# Nanobody substitutions against a sigma-70 region 2 protein

The target is an RNA polymerase sigma-70 region 2 domain-containing protein from Exiguobacterium.

Target sequence: MRTDTELFKQIELKNKQALEALYDRYEKSLYLFLTRMLNDENRVQLTLRQIFQDVWTSPNQYPSIHGYLIKAVKQVRSQREPIH

Starting nanobody, numbered sequentially along the chain: EVQLVESGGGVVQPGGSLRLSCAASGFTSSFAALHWVRQAPGKGPEWVSSIIGFTGNTLYADSVKGRFTISRDNSKNTLYLQMNSLRPEDTALYYCARTHILLLPILGPDSYRSYSSQGTLVTVSS

The two are predicted to dock like this:
């Protein structure tokens, strides 16, 4: 079993399978958390995708998936402001 | 690390029914897009049906619409294909497959797909 550290290292080398493995590992927990926080299926899916986009783009930005989750949630909350 | 194992194939007469199963392990299948693909003797792979992640939306090839039903049981991490009104042209080796729908915009159209290596044989003949 590859560790999270090993997966992030492989993602740094742009190994597509490593991003998919990280996704499989965290999909359910992230989905459940985001559903409780956002209560909007479309926003949950977009946020989940953004987390993995950020991991793919900048795998060194945070030491764990949790940093990417926090960043993504902050971005979604800033977009909740009414824009008419 | 992801494994997909098909079962439920067999020999059946025209007009008969079979239910195929695909057991998944090494991931949660709740949010993956899952597919049935078949390969008839002497032919290339043919997409049969898909069920899409969170929504449970289903899609079917025209050749099987109204006869086949795709479904999943997330508690058992299992994909099903209920095949009714079977015809000789449905004879094929049936595979299940998985794609990461949410990762496609990130990884591009060349995204990895997991296929079972084994398949389950369906033979429709008198």
């Amino acid at each position: 079993m590859r560790t999270d550290t090993e997966l992030f290292k492989q993602i740094e080398l742009k190994n597509k399978q490593a991003l998919e493995a990280l996704y499989d590992r965290y999909e359910k927990s992230l989905y459940l958390f985001l559903t409780r926080m956002l209560n909007d299926e479309n926003r949950v899916q977009l946020t989940l995708r953004q987390i993995f986009q950020d991991v793919w783009t900048s795998p060194n930005q945070y030491p764990s998936i949790h940093g990417y989750l926090i960043k993504a949630v902050k971005q979604v909350r800033s977009q909740r402001e009414p824009i008419h | 690390e992801v494994q997909l194992v098909e079962s439920g194939g067999g020999v059946v007469q025209p007009g008969g029914s079979l239910r195929l199963s695909c057991a998944a392990s090494g991931f949660t299948s709740s949010f993956a897009a899952l597919h049935w693909v078949r390969q008839a003797p002497g032919k290339g792979p043919e997409w049969v049906s898909s069920i899409i992640g969170f929504t449970g939306n289903t899609l079917y090839a025209d050749s099987v619409k109204g006869r086949f039903t795709i479904s999943r049981d997330n508690s058992k991490n299992t994909l099903y294909l209920q095949m009714n009104s079977l015809r000789p042209e449905d004879t094929a080796l049936y595979y299940c497959a998985r794609t990461h729908i949410l990762l496609l915009p990130i990884l591009g159209p060349d995204s990895y797909r997991s296929y079972s290596s084994q398949g389950t044989l369906v033979t429709v003949s008198s």

All structures here are computer models, and the effects on binding are predicted from them rather than measured.

## Trial 1: I106V

Q: The binder's I106 rests against F52, Q53 and W56 on a target helix. What does I106V do?

A: It is expected to reduce affinity, and the starting design remains the current lead. The variant cannot be placed reliably on the target. Valine is only one carbon smaller, which suggests that this largely aromatic patch needs isoleucine's full reach.

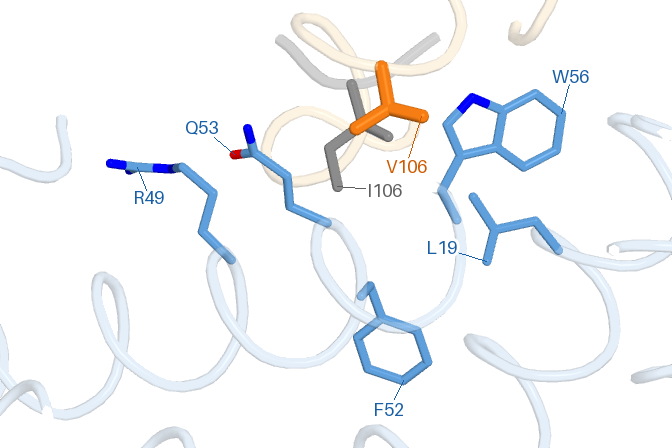
I106V, with the old side chain gray, the new one orange, and target residues including F52, Q53 and W56 blue. Throughout, dashed lines are the polar contacts of just the one model drawn; some don't hold up in repeat predictions, and the text doesn't count them.

## Trial 2: F27R

Q: The binder's F27 only grazes target D24. How does F27R fare beside this acid?

A: It ranks about the same and is not kept. Arginine brushes target M1, D24 and R25 without forming a salt bridge, while binder S29 gains contact with target Y23. Position 27 may be too peripheral for the charge to help.

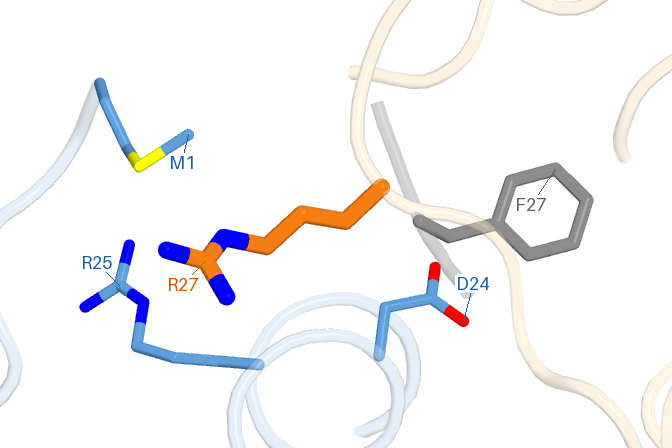
F27R beside target M1, D24 and R25.

## Trial 3: H100R

Q: The binder's H100 lies against target E20 and Y23 and hydrogen-bonds to D24. What follows from H100R?

A: Predicted binding is essentially unchanged, so histidine stays. Arginine keeps the packing and forms salt bridges with target E20 and D24, and binder F31 reaches target Q45. The cost of stripping water from the charges may cancel the benefit of pairing them.

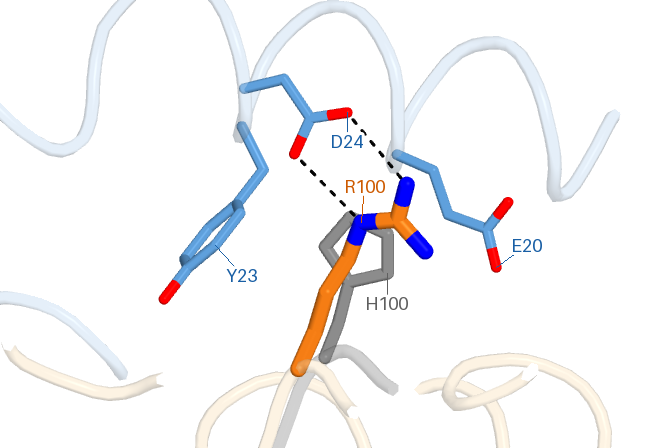
H100R with target E20, Y23 and D24.

## Trial 4: Y112G

Q: The binder's Y112 leans on target E20. What happens when Y112G removes the side chain?

A: The variant ranks level with the current lead and is set aside. Glycine makes a backbone hydrogen bond to target E20, so either the ring contributes little or the new bond makes up for it.

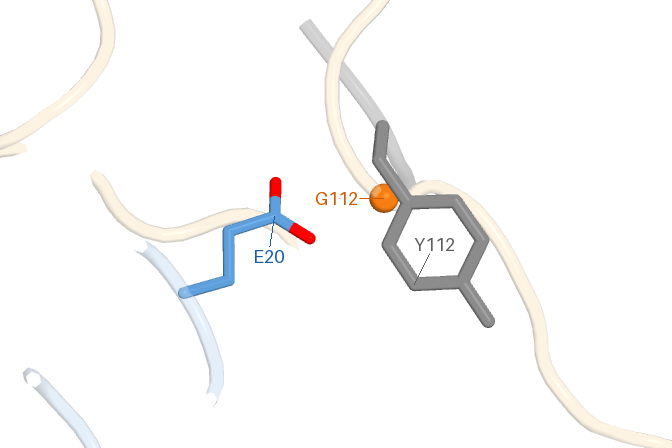
Y112G next to target E20.

## Trial 5: F31G

Q: The binder's F31 sits against target E27 and Y31. What is the effect of F31G?

A: It is predicted to diminish binding, and phenylalanine stays. Glycine only skims target Y23 and E27, probably leaving bare the helical surface that the ring covers.

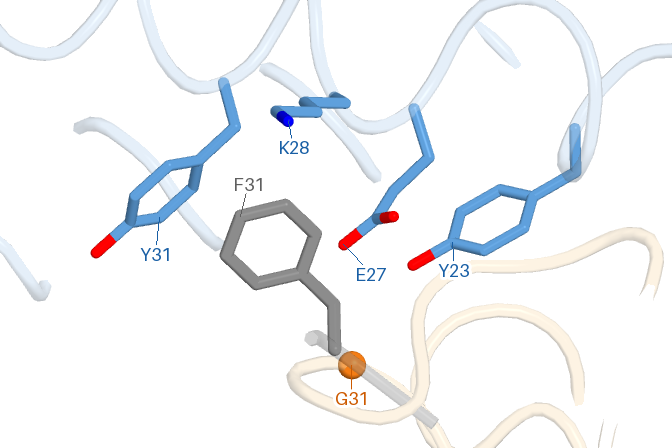
F31G near target Y23, E27, K28 and Y31.

## Trial 6: S30I

Q: The binder's S30 has no lasting contact with the target. How does S30I compare?

A: It is expected to enhance affinity and becomes the current lead. I30 packs against target E27 and Y31 and makes a backbone hydrogen bond to E27. Binder F31 trades its packing on E27 for a backbone hydrogen bond and gains target Q45. Binder F54 gains target E41, while binder L102 loses target Y23. The larger side chain plausibly covers Y31 and helps seat the loop against the helix.

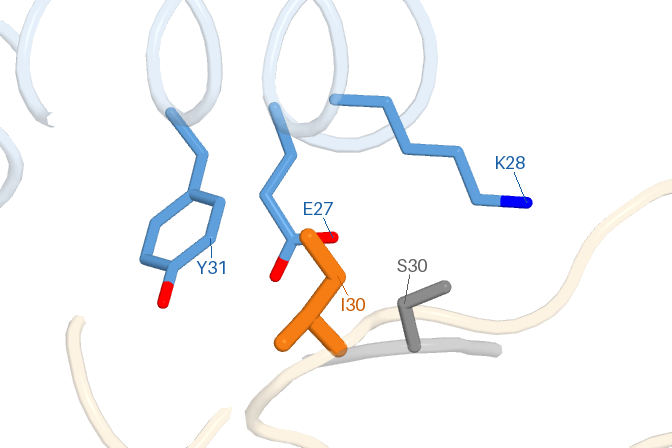
S30I with target E27, K28 and Y31.

## Trial 7: I106K

Q: The binder's I106 contacts target F52, Q53 and W56. What does I106K do to the current lead?

A: It ranks far lower and is dropped. No dependable binding arrangement emerges. Lysine probably brings a charge into a patch suited to a nonpolar group, and together with the valine result this suggests that both fit and hydrophobicity matter.

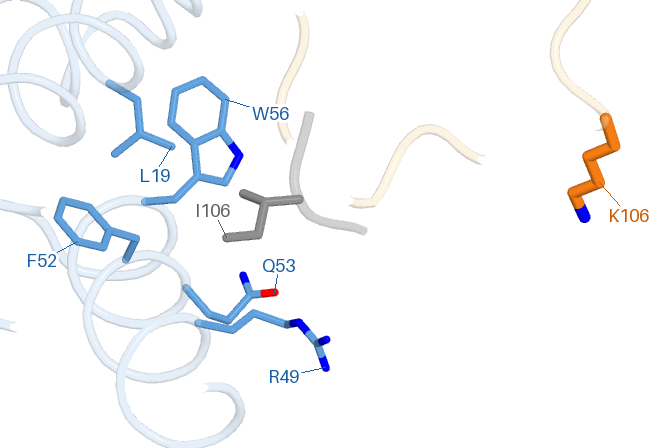
I106K laid onto the earlier design's pose, near target F52, Q53 and W56.

## Trial 8: H100Y

Q: The binder's H100 now packs against target E20, Y23 and D24, with a hydrogen bond to D24. How does H100Y fare?

A: It is inferior by the score and is not carried forward. Tyrosine reproduces histidine's contacts, so these do not explain the decline. Binder F27 loses its packing on target D24, which may contribute.

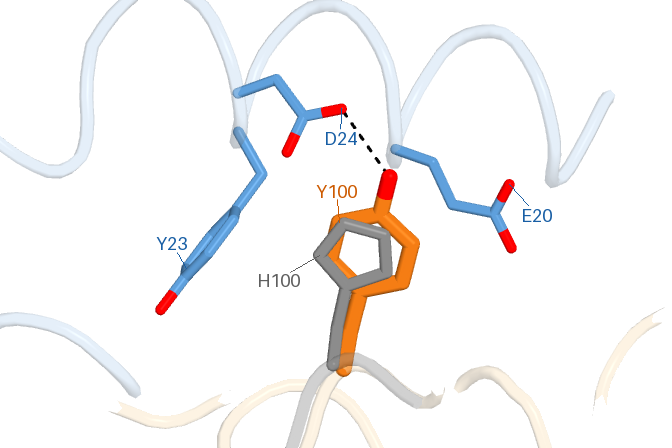
H100Y beside target E20, Y23 and D24.

## Trial 9: F31N/L107K

Q: Binder F31 contacts target Y31, Q45 and L48, and binder L107 contacts target K16, L19, E20 and W56. They also make backbone hydrogen bonds to target E27 and K16, respectively. What comes of F31N/L107K?

A: The pair is predicted to diminish binding sharply, and neither substitution is kept. The modelled placement is too uncertain to assign contacts. Replacing two hydrophobic side chains with polar ones likely disrupts packing, and lysine may be repelled by target K16, but the two effects cannot be separated.

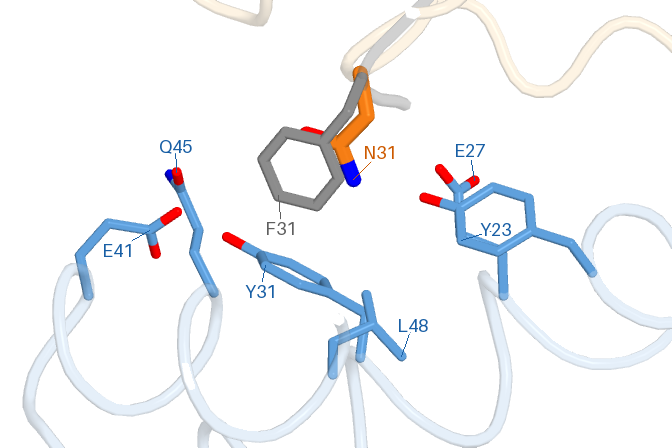
F31N laid onto the earlier design's pose, near target E27, Y31, Q45 and L48.

## Trial 10: G53T/R113F

Q: Neither G53 nor R113 of the binder touches the target consistently. What is the outcome of G53T/R113F?

A: The pair is predicted to boost binding, and both join S30I in the current lead. Neither new residue makes a steady target contact. Elsewhere, binder V2 settles against target D24, and binder S29 loses a hydrogen bond to target E27. These contacts do not clearly explain the gain. An indirect effect on loop shape is possible, and neither substitution can be credited alone.

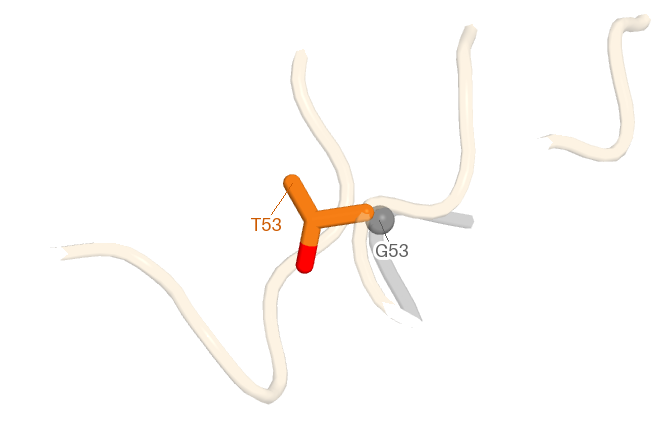
G53T, with no target residue close enough to be drawn.

## Trial 11: F31A

Q: The binder's F31 covers target Y31, Q45 and L48 and makes a backbone hydrogen bond to E27. Where does F31A rank?

A: It ranks lower, so the current lead stands. Alanine retains the backbone bond but none of the ring's packing. Binder F54 and L102 both pick up target Q45, apparently without making up the difference.

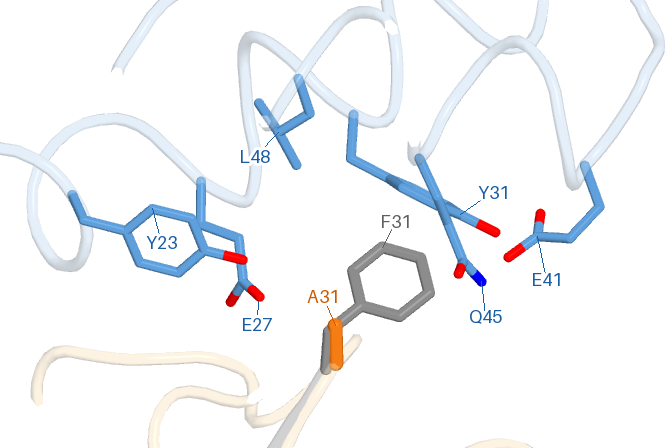
F31A with target residues including E27, Y31, Q45 and L48.

## Trial 12: H100Y

Q: The binder's H100 still meets target E20, Y23 and D24 and hydrogen-bonds to D24. What does H100Y do with G53T/R113F in place?

A: Expected affinity is about the same, and histidine is retained. Tyrosine again makes the same contacts, this time with none lost elsewhere. Its cost seems to depend on the surrounding binder residues, though it offers no advantage in either setting.

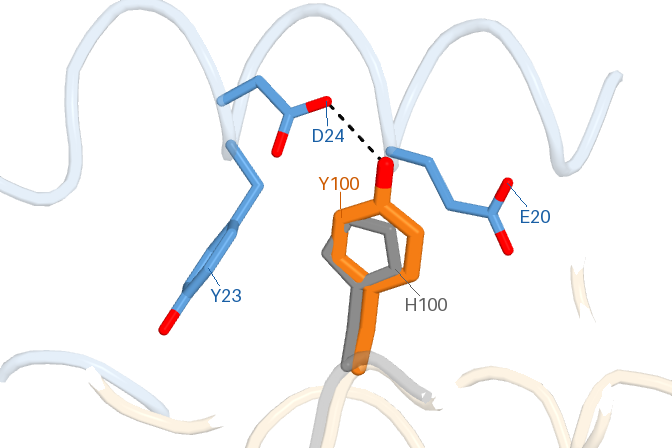
H100Y near target E20, Y23 and D24.

## Trial 13: I30L

Q: The binder's I30 lies on target E27 and Y31, with a backbone hydrogen bond to E27. How does I30L compare?

A: The two are comparable by the score, and isoleucine stays. Leucine preserves all these contacts, suggesting that side-chain branching matters little here.

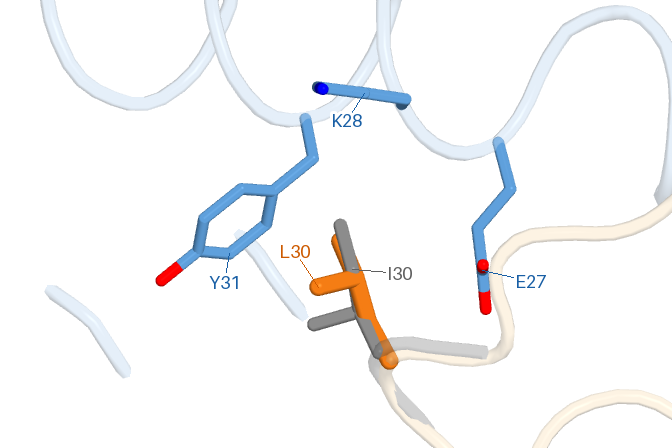
I30L beside target E27, K28 and Y31.

## Trial 14: I30R

Q: What happens when I30R puts a positive charge where the binder's I30 meets target E27 and Y31?

A: Predicted binding holds steady, and the current lead is unchanged. Arginine stops packing on target E27 but keeps the backbone bond to it and the contact with Y31. Binder S29 regains its hydrogen bond to E27. Arginine's long hydrocarbon stem probably stands in for isoleucine against the tyrosine ring.

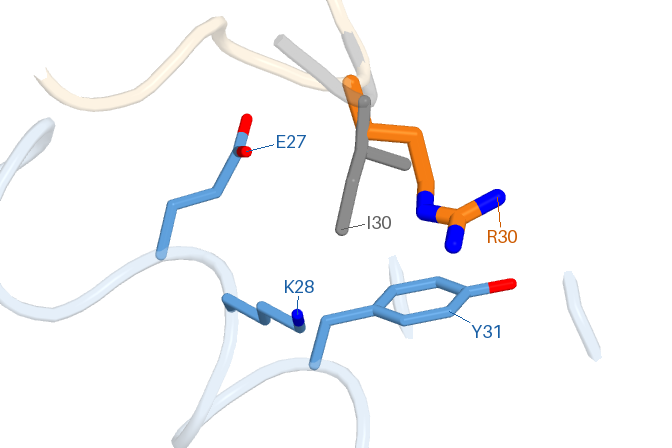
I30R with target E27, K28 and Y31.

## Trial 15: T28S/S111G

Q: Binder T28 lightly touches target E27 and K28, and binder S111 grazes target K16 and E20. What does T28S/S111G do?

A: It ranks about even with the current lead and is not adopted. Serine packs against target E27 and K28 and hydrogen-bonds to E27, while glycine just brushes target E20. An exposed hydrogen bond may gain little over one to water, or the substitutions may offset each other.

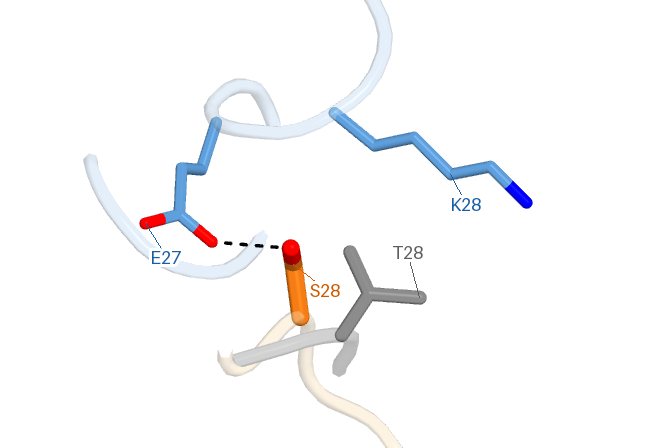
T28S next to target E27 and K28.

## Trial 16: F31T

Q: The binder's F31 spans target Y31, Q45 and L48 alongside its backbone bond to E27. How does F31T fare?

A: It is expected to reduce affinity and is discarded. Threonine keeps the backbone bond and adds hydrogen bonds to target Y23 and E27, and binder L102 gains target Q45. As with glycine and alanine, losing the ring's broad packing is the likely cost.

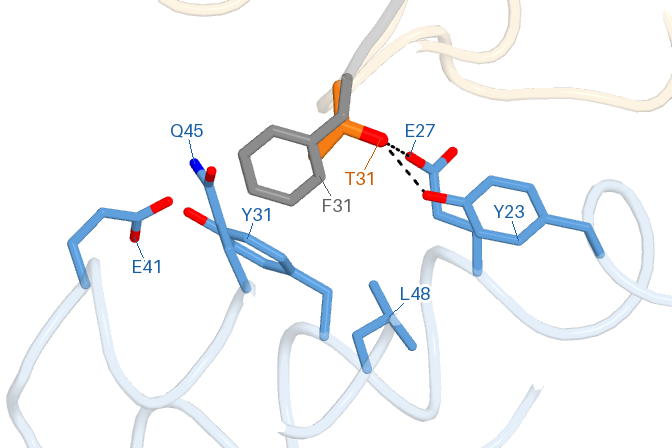
F31T with target residues including Y23, E27, Y31, Q45 and L48.

## The final design

The best design overall comes from trial 10 and carries S30I/G53T/R113F. It ranks far higher than the start, and its interface is predicted with moderate confidence.

Final sequence: EVQLVESGGGVVQPGGSLRLSCAASGFTSIFAALHWVRQAPGKGPEWVSSIITFTGNTLYADSVKGRFTISRDNSKNTLYLQMNSLRPEDTALYYCARTHILLLPILGPDSYFSYSSQGTLVTVSS

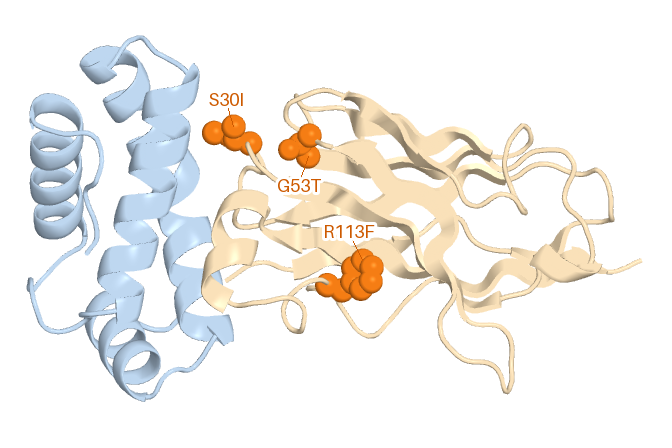
The whole final complex, with the target pale blue, the binder pale orange and the side chains that differ from the start as orange spheres.

## What this target wants from a binder

The predictions favor hydrophobic coverage of the target's helices, most clearly binder I106 against target F52, Q53 and W56, and binder F31 across target Y31, Q45 and L48. At binder position 30, they favor a side chain large enough to reach target Y31 while the backbone bonds to E27. Isoleucine, leucine and arginine serve about equally. Binder T53 and F113 are favored as a pair, for unclear reasons.

In the model, binder L102, L103, P105 and L107 extend the nonpolar contact, H100 hydrogen-bonds to target D24, and binder E1, R98 and D110 form salt bridges with target R2, D24 and K16, respectively. Of these positions, only 100 is varied alone: arginine matches histidine, and tyrosine at best ties it.

The predictions argue against valine or lysine at binder position 106, small side chains at 31, and the polar pair F31N/L107K. Extra salt bridges or hydrogen bonds from binder positions 28, 100 and 112 come with no predicted gain, so the favored course is to preserve the close nonpolar packing first.